# Nanobody substitutions against a Knr4/Smi1-like protein

The target is a Knr4/Smi1-like domain-containing protein from the Rhizobium/Agrobacterium group.

Target sequence: MLGRLRHGYQLPGASLSEIEACEASISIILPEDYKAFLRISNGFNDEVGQGYLVLWSVAELAKADGYELFEFQVDRFLIGSNGGPTAYGIIGGSYISIPFVFAGAWSDEVRVLGRTFDEFTRAVEAGEGS

Starting nanobody, numbered sequentially rather than by an antibody scheme: DVQLQESGGGLVQAGGSLRLSCAASGSPLSNYVVGWWRQAPGKEREFVARIFRSGSTYLADSVKGRFTISIDSAENTLALQMNRLKPEDTAVYYCFAERYGLYWGQGTQVTVSS

The predicted pose of the binder on its target:
Amino acid sequence: MLGRLRHGYQLPGASLSEIEACEASISIILPEDYKAFLRISNGFNDEVGQGYLVLWSVAELAKADGYELFEFQVDRFLIGSNGGPTAYGIIGGSYISIPFVFAGAWSDEVRVLGRTFDEFTRAVEAGEGS
Amino acid sequence: DVQLQESGGGLVQAGGSLRLSCAASGSPLSNYVVGWWRQAPGKEREFVARIFRSGSTYLADSVKGRFTISIDSAENTLALQMNRLKPEDTAVYYCFAERYGLYWGQGTQVTVSS
Repeated sequence: MLGRLRHGYQLPGASLSEIEACEASISIILPEDYKAFLRISNGFNDEVGQGYLVLWSVAELAKADGYELFEFQVDRFLIGSNGGPTAYGIIGGSYISIPFVFAGAWSDEVRVLGRTFDEFTRAVEAGEGS
Repeated sequence: DVQLQESGGGLVQAGGSLRLSCAASGSPLSNYVVGWWRQAPGKEREFVARIFRSGSTYLADSVKGRFTISIDSAENTLALQMNRLKPEDTAVYYCFAERYGLYWGQGTQVTVSS
């Protein structure tokens, strides 16, 4: 359990079947380190050091594909936000930030924050991607 | 889940003031990061302001010093006080709430005439 996130754990972890249902619904396989987090906490919403981190629950992540904010694909999808103008997502197995806009394009203004969940949350803690 | 409904939009002359309200039902706003976005004709939706669950606020640079965001917990409403309005503030203003998902209102039109 990452210490930088401990105070923000608000939900029990998602079951394996709930995670698999989400993956099936959006036709995406989530990274193993992200699924490990979801088994501990099915979402997150709190300040993290210099930043703010919202991670959507598996049920809400499945709904986010239906919001058409960005077109989710096998290798690119959103997982949350900074509670404001920045969305967080995954592209090609890397954790990224992108401007949070309606009908956004994946090709513009992507910033890589880390290749692992630990690196990603450390970047958020440092205020990167705000 | 939370349902959001904005009100208070309208026509105002430059230099004037308006107060927008966002009524929430289904869940207390104190459980969410809440705020306002706006969309001018032909432009992408732009962040305006937010309140974290801790009560701390953040406003976009374009509105700092002119807009104030607040929550009335007793009425479960989010407010945006807009002062010294400029024609550039003309937009549809959307209330949002975010916890482990996103919830948007339908929007309210603000028009600032020169």

All structures and binding effects here are model predictions, and experiments might show otherwise.

## CDR3 along target residues 43 to 57

The first mutant changes binder E to D at position 98, R to H at 99 and Y to F at 103. E98 touches target V54 and hydrogen-bonds to W56 and S81, the backbones of 98 and 99 bond to target N45, and Y103 bonds to target E60. With these substitutions, the binder's predicted hold on the target loosens sharply. D98 keeps the glutamate's contacts, but H99 rests against target Y9 and N45 without the backbone bond, and F103, lacking a hydroxyl, only grazes E60. The lost bonds may be responsible, though no substitution is isolated.

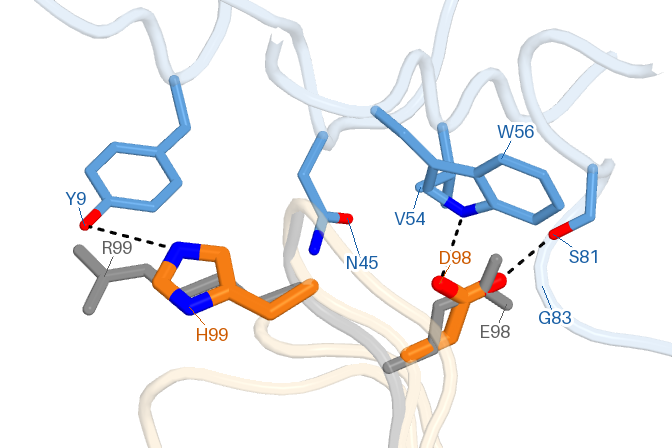
E to D at position 98 and R to H at 99, with old side chains gray, new ones orange, and target residues including Y9, N45, W56 and S81 blue. Dashes in these pictures mark polar contacts in a single prediction; the discussion ignores those that don't recur across predictions.

The starting design remains the incumbent, the best so far, and receives Y to L at position 100. The tyrosine lies against target L11, G43, F44 and N45, with a backbone-to-backbone bond to S57. Per the model, this substitution probably enhances recognition of the target, and the mutant becomes the incumbent. Leucine keeps the bond and trades contact with target N45 for Y9 and S57. Binder R99 also gains target Y9, while binder R50 loses G84. This patch appears to suit a hydrophobic side chain, with no need for a hydroxyl.

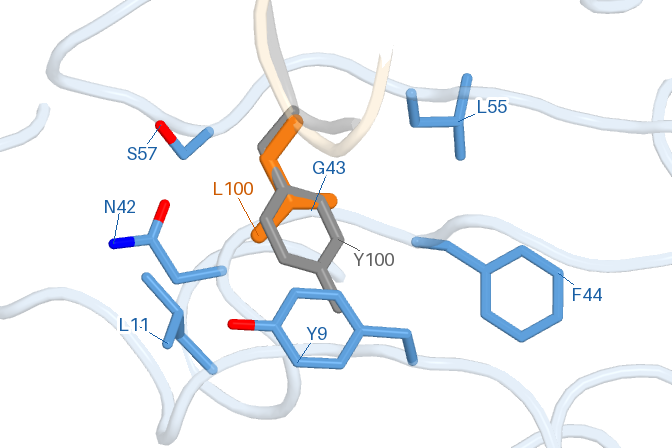
Y to L at position 100, among target Y9, L11, G43, F44 and S57.

Next is L to R at position 100, replacing the leucine that meets target Y9, L11, G43, F44 and S57. For this variant, the computed strength of binding shrinks greatly. Arginine retains only L11 and the S57 backbone bond, and new contacts elsewhere with target Y9 and Y67 do not compensate. A charged group is probably costly to bury on this largely nonpolar patch.

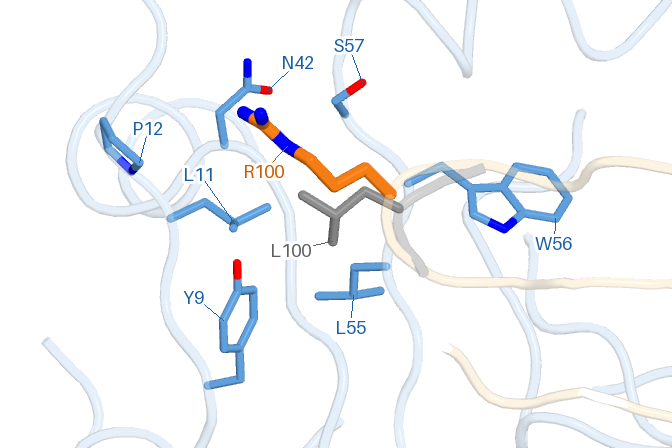
L to R at position 100, near target Y9, L11 and S57.

## CDR1 and CDR3 around target Y52 and N45

The incumbent, carrying L100, receives V to T at position 33, where valine touches target Y52 and G83. The modelled grip of this variant on the target loosens. Threonine keeps G83 but loses Y52. Elsewhere, binder S54 loses its bond to target E47, although binder D1 gains a salt bridge to K63 and binder R50 regains G84. Threonine is about the size of valine, so its polar hydroxyl is the likely drawback beside an aromatic ring.

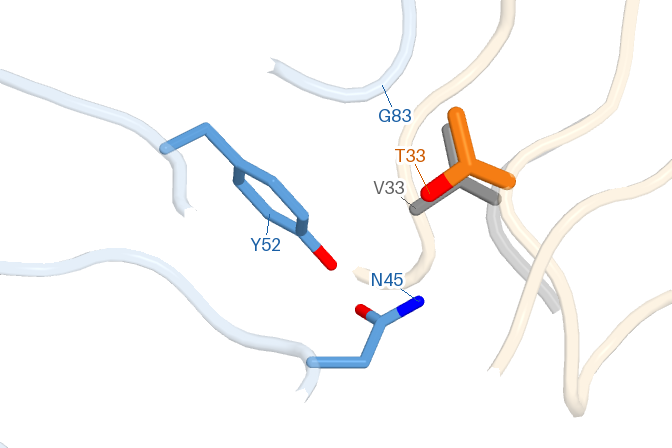
V to T at position 33, beside target N45, Y52 and G83.

Another mutant combines E to S at position 98, R to Y at 99 and L to V at 100. E98 bonds to target N45, W56 and S81, R99 meets Y9 and N45, and L100 covers the patch around L11. With these substitutions, the predicted hold loosens drastically. The model cannot place the binder reliably, so there are no new contacts to interpret. Serine may be too short to reach the glutamate's partners, but any of the changes could contribute.

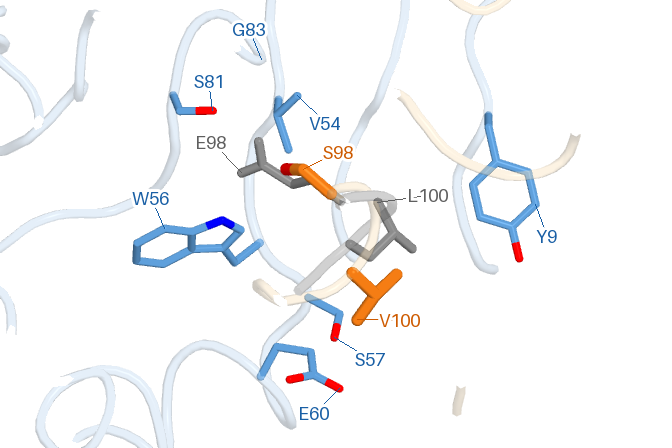
L to V at position 100 and E to S at 98, laid onto the earlier design's pose near target Y9, W56, S57 and S81.

V to Y at position 33 again replaces the valine beside target Y52 and G83. Per the model, this substitution probably impairs recognition severely. No dependable binding arrangement emerges. A plausible reading is that the space accommodating valine cannot take a large ring.

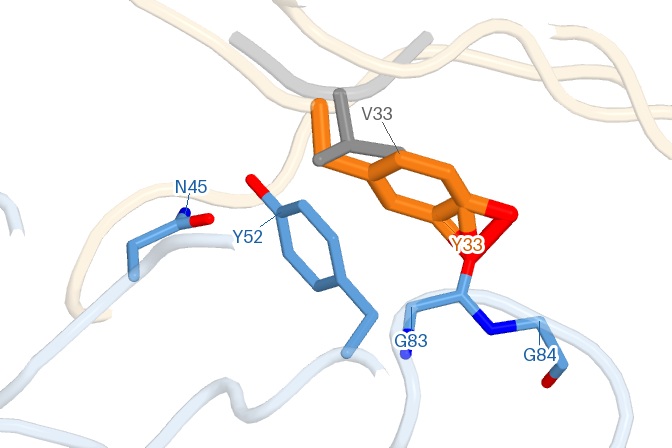
V to Y at position 33, with target N45, Y52, G83 and G84.

## CDR2 and CDR3 together

This mutant has F to T at position 52, R to K at 99 and L to F at 100. Binder F52 touches target Y52, R99 meets target Y9 and N45, and L100 occupies the target's L11 patch. For this variant, the predicted strength of binding grows, and all three substitutions pass into the incumbent. T52 and K99 preserve their predecessors' contacts, and binder R53 gains target Y9. Binder F100 spreads across target Y9, Q10, L11, G43, F44 and N45, keeping the S57 bond. Its broad nonpolar ring may help, but its effect cannot be separated from the others.

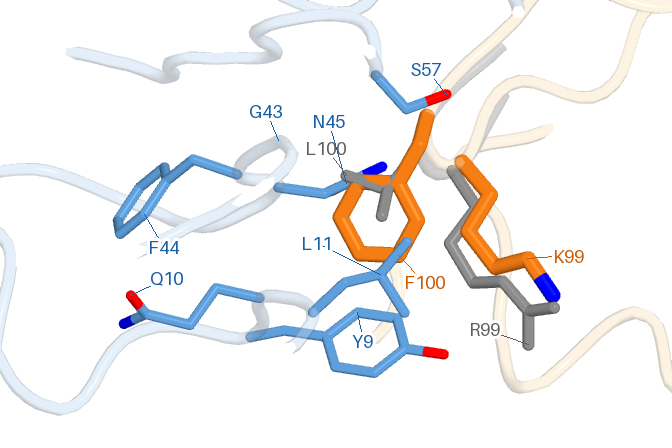
L to F at position 100 and R to K at 99, with target Y9, Q10, L11, F44 and N45.

Next come R to D at position 50, Y to G at 58 and F to Y at 100. In the incumbent, R50 touches target G83, Y58 rests on target P85, and F100 covers the L11 patch. The computed grip of this variant loosens greatly, and its placement on the target is uncertain. Reversing the charge at position 50, near backbone carbonyls of the target loop, is one possible cause among the three changes.

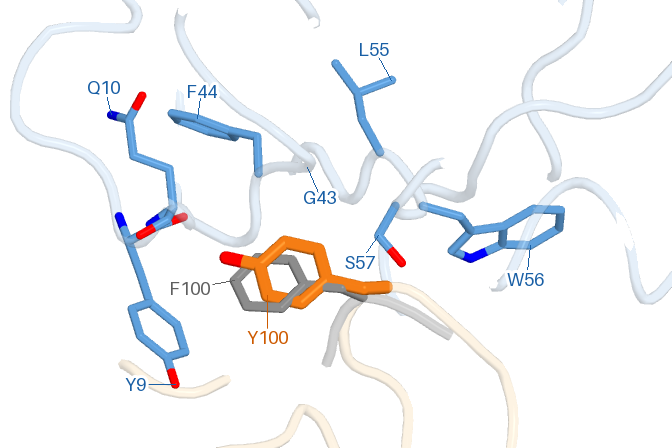
F to Y at position 100, laid onto the earlier design's pose near target Y9, Q10, F44 and S57.

The following mutant takes E to L at position 98, K to Y at 99 and F to M at 100. E98 bonds to target N45, W56 and S81, K99 meets Y9 and N45, and the phenylalanine lies over the L11 patch. With these substitutions, the modelled hold loosens sharply. Again no trustworthy complex emerges. Leucine's side chain cannot form the glutamate's hydrogen bonds, which may matter, though its neighbours change too.

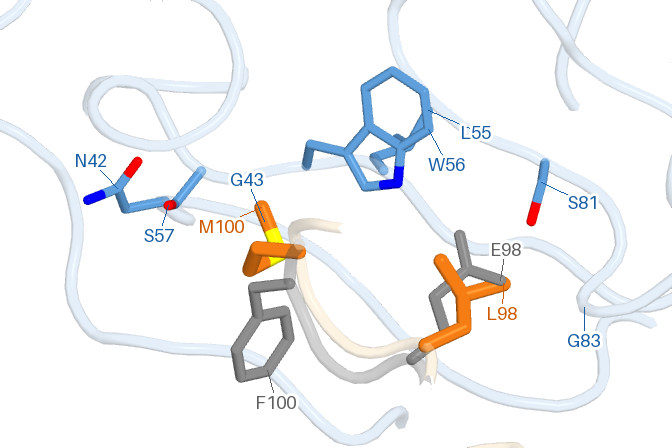
F to M at position 100 and E to L at 98, laid onto the earlier design's pose near target G43, W56, S57 and S81.

Another mutant carries T to F at position 52, Y to D at 58 and K to N at 99. T52 touches target Y52, Y58 touches target P85, and K99 contacts target Y9 while its backbone bonds to N45. Per the model, the combination probably enhances recognition, and it becomes the incumbent. F52 still meets target Y52, D58 has no lasting contact, and N99 keeps only the backbone bond. Binder R50 gains target G84 and a bond to the N82 backbone, while binder S54 loses its bond to E47. The substituted residues' own contacts do not explain the gain, so better seating of R50 is a possible indirect cause.

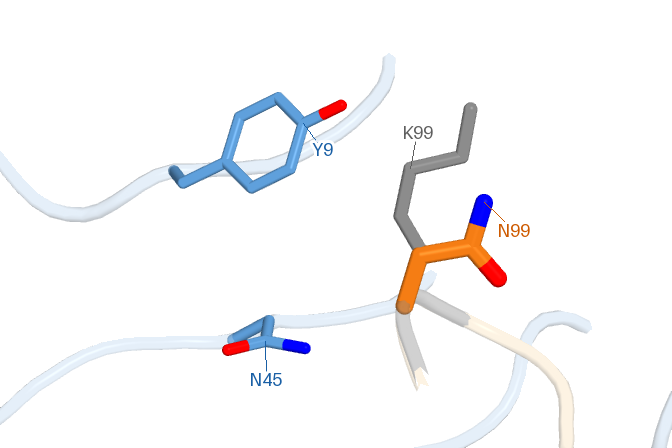
K to N at position 99, beside target Y9 and N45.

## Position 50 and the target loop from N82 to P85

The incumbent, now with D58, N99 and F100, receives R to Y at position 50. The arginine bonds to the backbone of target N82 and lies along G83 and G84. For this variant, the expected strength of binding shrinks. Tyrosine covers G83, G84 and P85 without the N82 bond, and binder L102 gains target W56. The ring apparently fits this loop less well than arginine, despite the added contact.

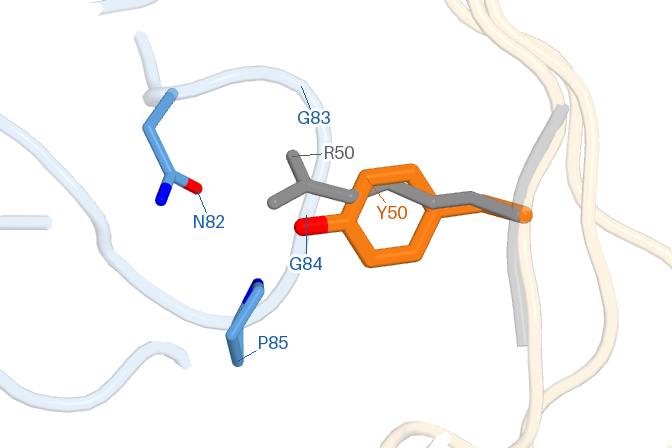
R to Y at position 50, against target N82, G83, G84 and P85.

R to K at position 50 replaces the same arginine on target N82, G83 and G84. The predicted grip of this variant loosens. Lysine keeps the charge, the bond and the same neighbours, so the contacts leave the result unexplained. Arginine's flat guanidinium group may lie better against exposed glycine backbone than a compact amine does.

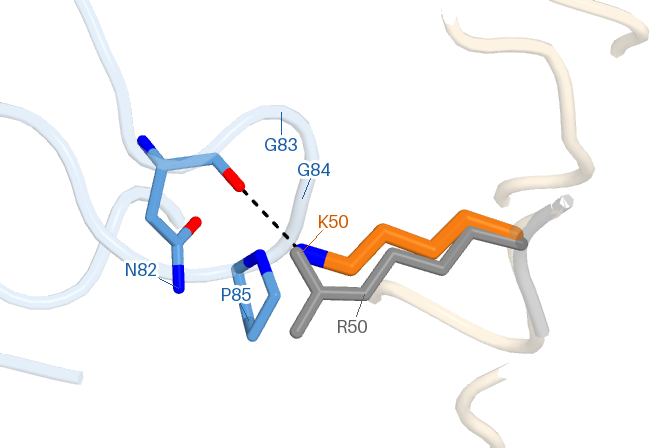
R to K at position 50, against target N82, G83, G84 and P85.

## Across the CDRs

This mutant has N to F at position 99, L to Y at 102 and Y to H at 103. The backbones of N99 and L102 bond to target N45 and Y67 respectively, L102 touches target F100, and Y103 bonds to target E60. With these substitutions, the computed hold loosens. Both backbone bonds survive, F99 leans on target Y9 and N45, and Y102 adds contact with target Y67 and F102. Binder R50 also gains a bond to target G83. However, H103 scarcely reaches E60, and binder F100 loses N45. These losses may outweigh the extra aromatic contact.

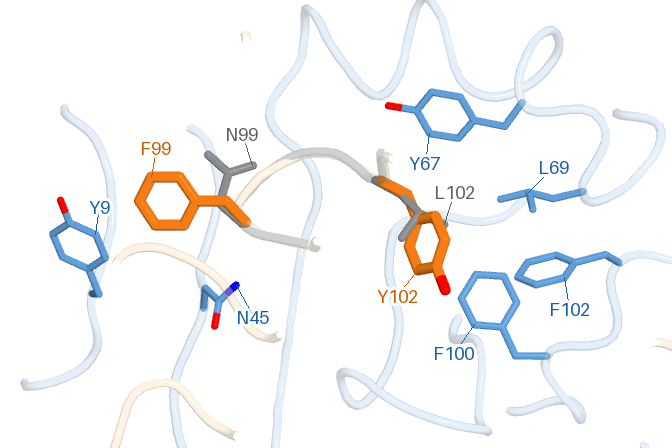
L to Y at position 102 and N to F at 99, with target Y9, N45, Y67, F100 and F102.

Next are N to T at position 31, E to A at 98 and F to L at 100. N31 only brushes target Y9, E98 engages target N45, V54, W56 and S81, and binder F100 covers the L11 patch. Per the model, the combination probably impairs recognition severely. T31 stays peripheral, and L100 keeps most of the patch. A98 retains only its backbone bond to N45, while binder N99 loses its own and touches Y9. Since leucine at 100 served an earlier incumbent, losing the glutamate is the likeliest cause, though it is not isolated.

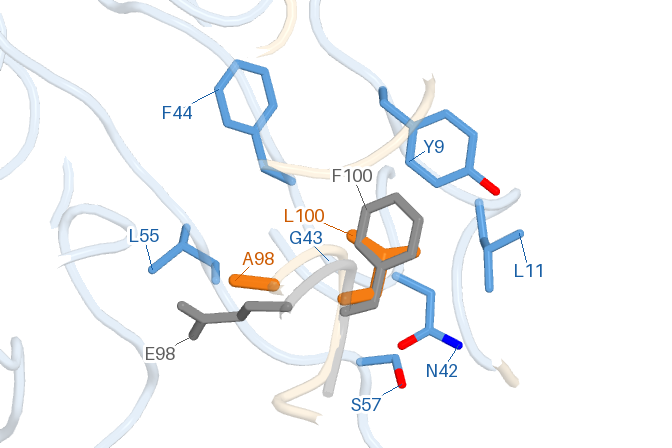
F to L at position 100 and E to A at 98, with target Y9, L11, G43, F44 and S57.

Another mutant combines R to Y at position 50, F to Q at 52 and G to A at 101. R50 engages the target's N82 loop, F52 meets target Y52, and G101 lightly brushes target W56 and E60. For this variant, the modelled strength of binding shrinks greatly. Y50 keeps only G84, Q52 still meets Y52, and A101 presses on E60. Binder Y103 loses its E60 bond and binder F47 loses G84, although binder S54 bonds to E47 again. Tyrosine at 50 is already unfavorable alone, and the new methyl at 101 may add to the cost by disturbing E60.

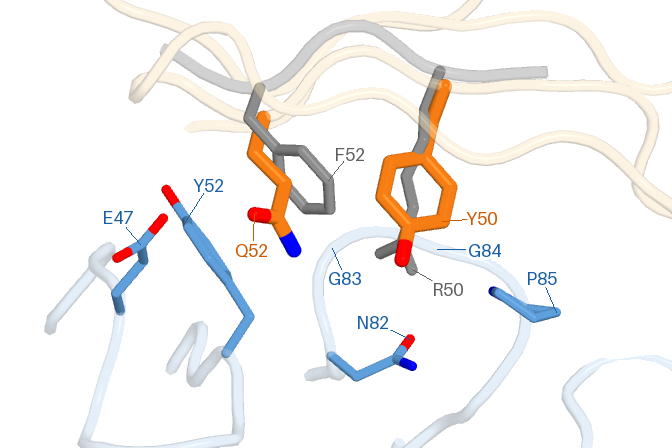
R to Y at position 50 and F to Q at 52, with target E47, Y52, N82 and G84.

The incumbent then receives R to H at position 50, S to D at 54 and F to M at 96. R50 engages target N82, G83 and G84, while S54 and F96 only skim target E47 and G83 respectively. The predicted grip of this variant loosens. H50 bonds to the G83 backbone in place of arginine's contacts, D54 sits near the similarly charged E47, and M96 makes no stable contact. Shorter reach at 50 and repulsion at 54 are both plausible contributors.

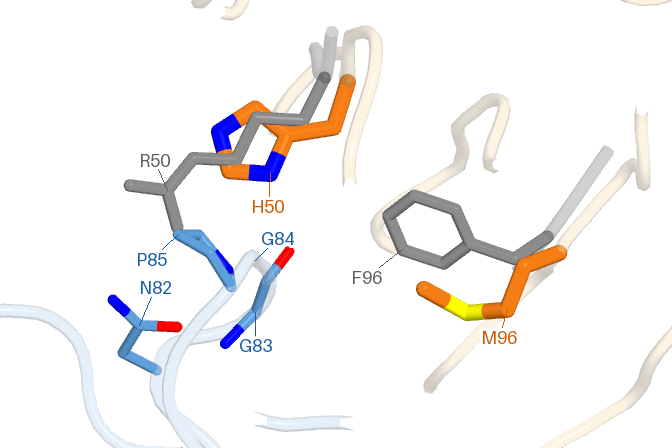
R to H at position 50 and F to M at 96, with target N82, G83, G84 and P85.

## The whole interface

The best design is the tenth mutant, predicted to bind far better than the start, with a confidently modelled interface. Its net substitutions are Y to D at position 58, R to N at 99 and Y to F at 100.

Final sequence: DVQLQESGGGLVQAGGSLRLSCAASGSPLSNYVVGWWRQAPGKEREFVARIFRSGSTDLADSVKGRFTISIDSAENTLALQMNRLKPEDTAVYYCFAENFGLYWGQGTQVTVSS

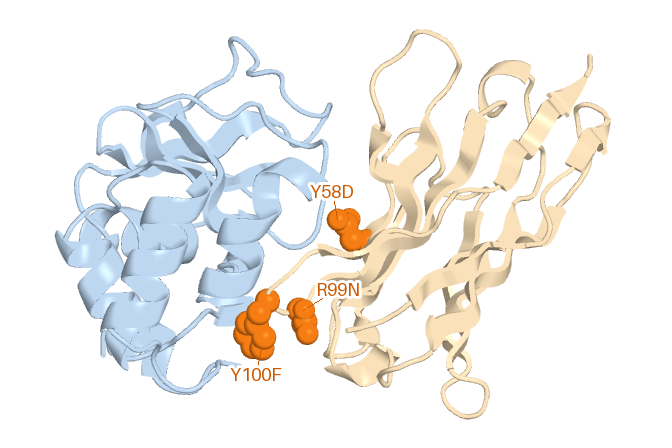
The final complex, with the target pale blue, the binder pale orange and the side chains that differ from the start as orange spheres.

The predictions favor a binder whose CDR3 backbone bonds to target N45, S57 and Y67, with a hydrophobic side chain, phenylalanine or leucine, at position 100 on the patch around target L11 and F44. They favor keeping binder E98 for target W56 and S81, and binder Y103 for target E60, although these positions change only alongside others. Position 99 seems to work mainly through its backbone, so asparagine suffices, and position 58 need not touch the target. On the other side of the interface, they favor a small nonpolar valine at 33 beside target Y52, and arginine at 50 along the target's N82 loop. The best design also retains binder F52 against target Y52, binder R53 paired with target D46, and framework W37 and F47 against target P85.

The predictions argue against arginine at binder position 100, a polar or bulky residue at 33, and lysine or tyrosine at 50. More tentatively, they disfavor shortening or removing the acid at 98, giving up the bond from 103 to target E60, and placing a negative charge at 54 beside target E47.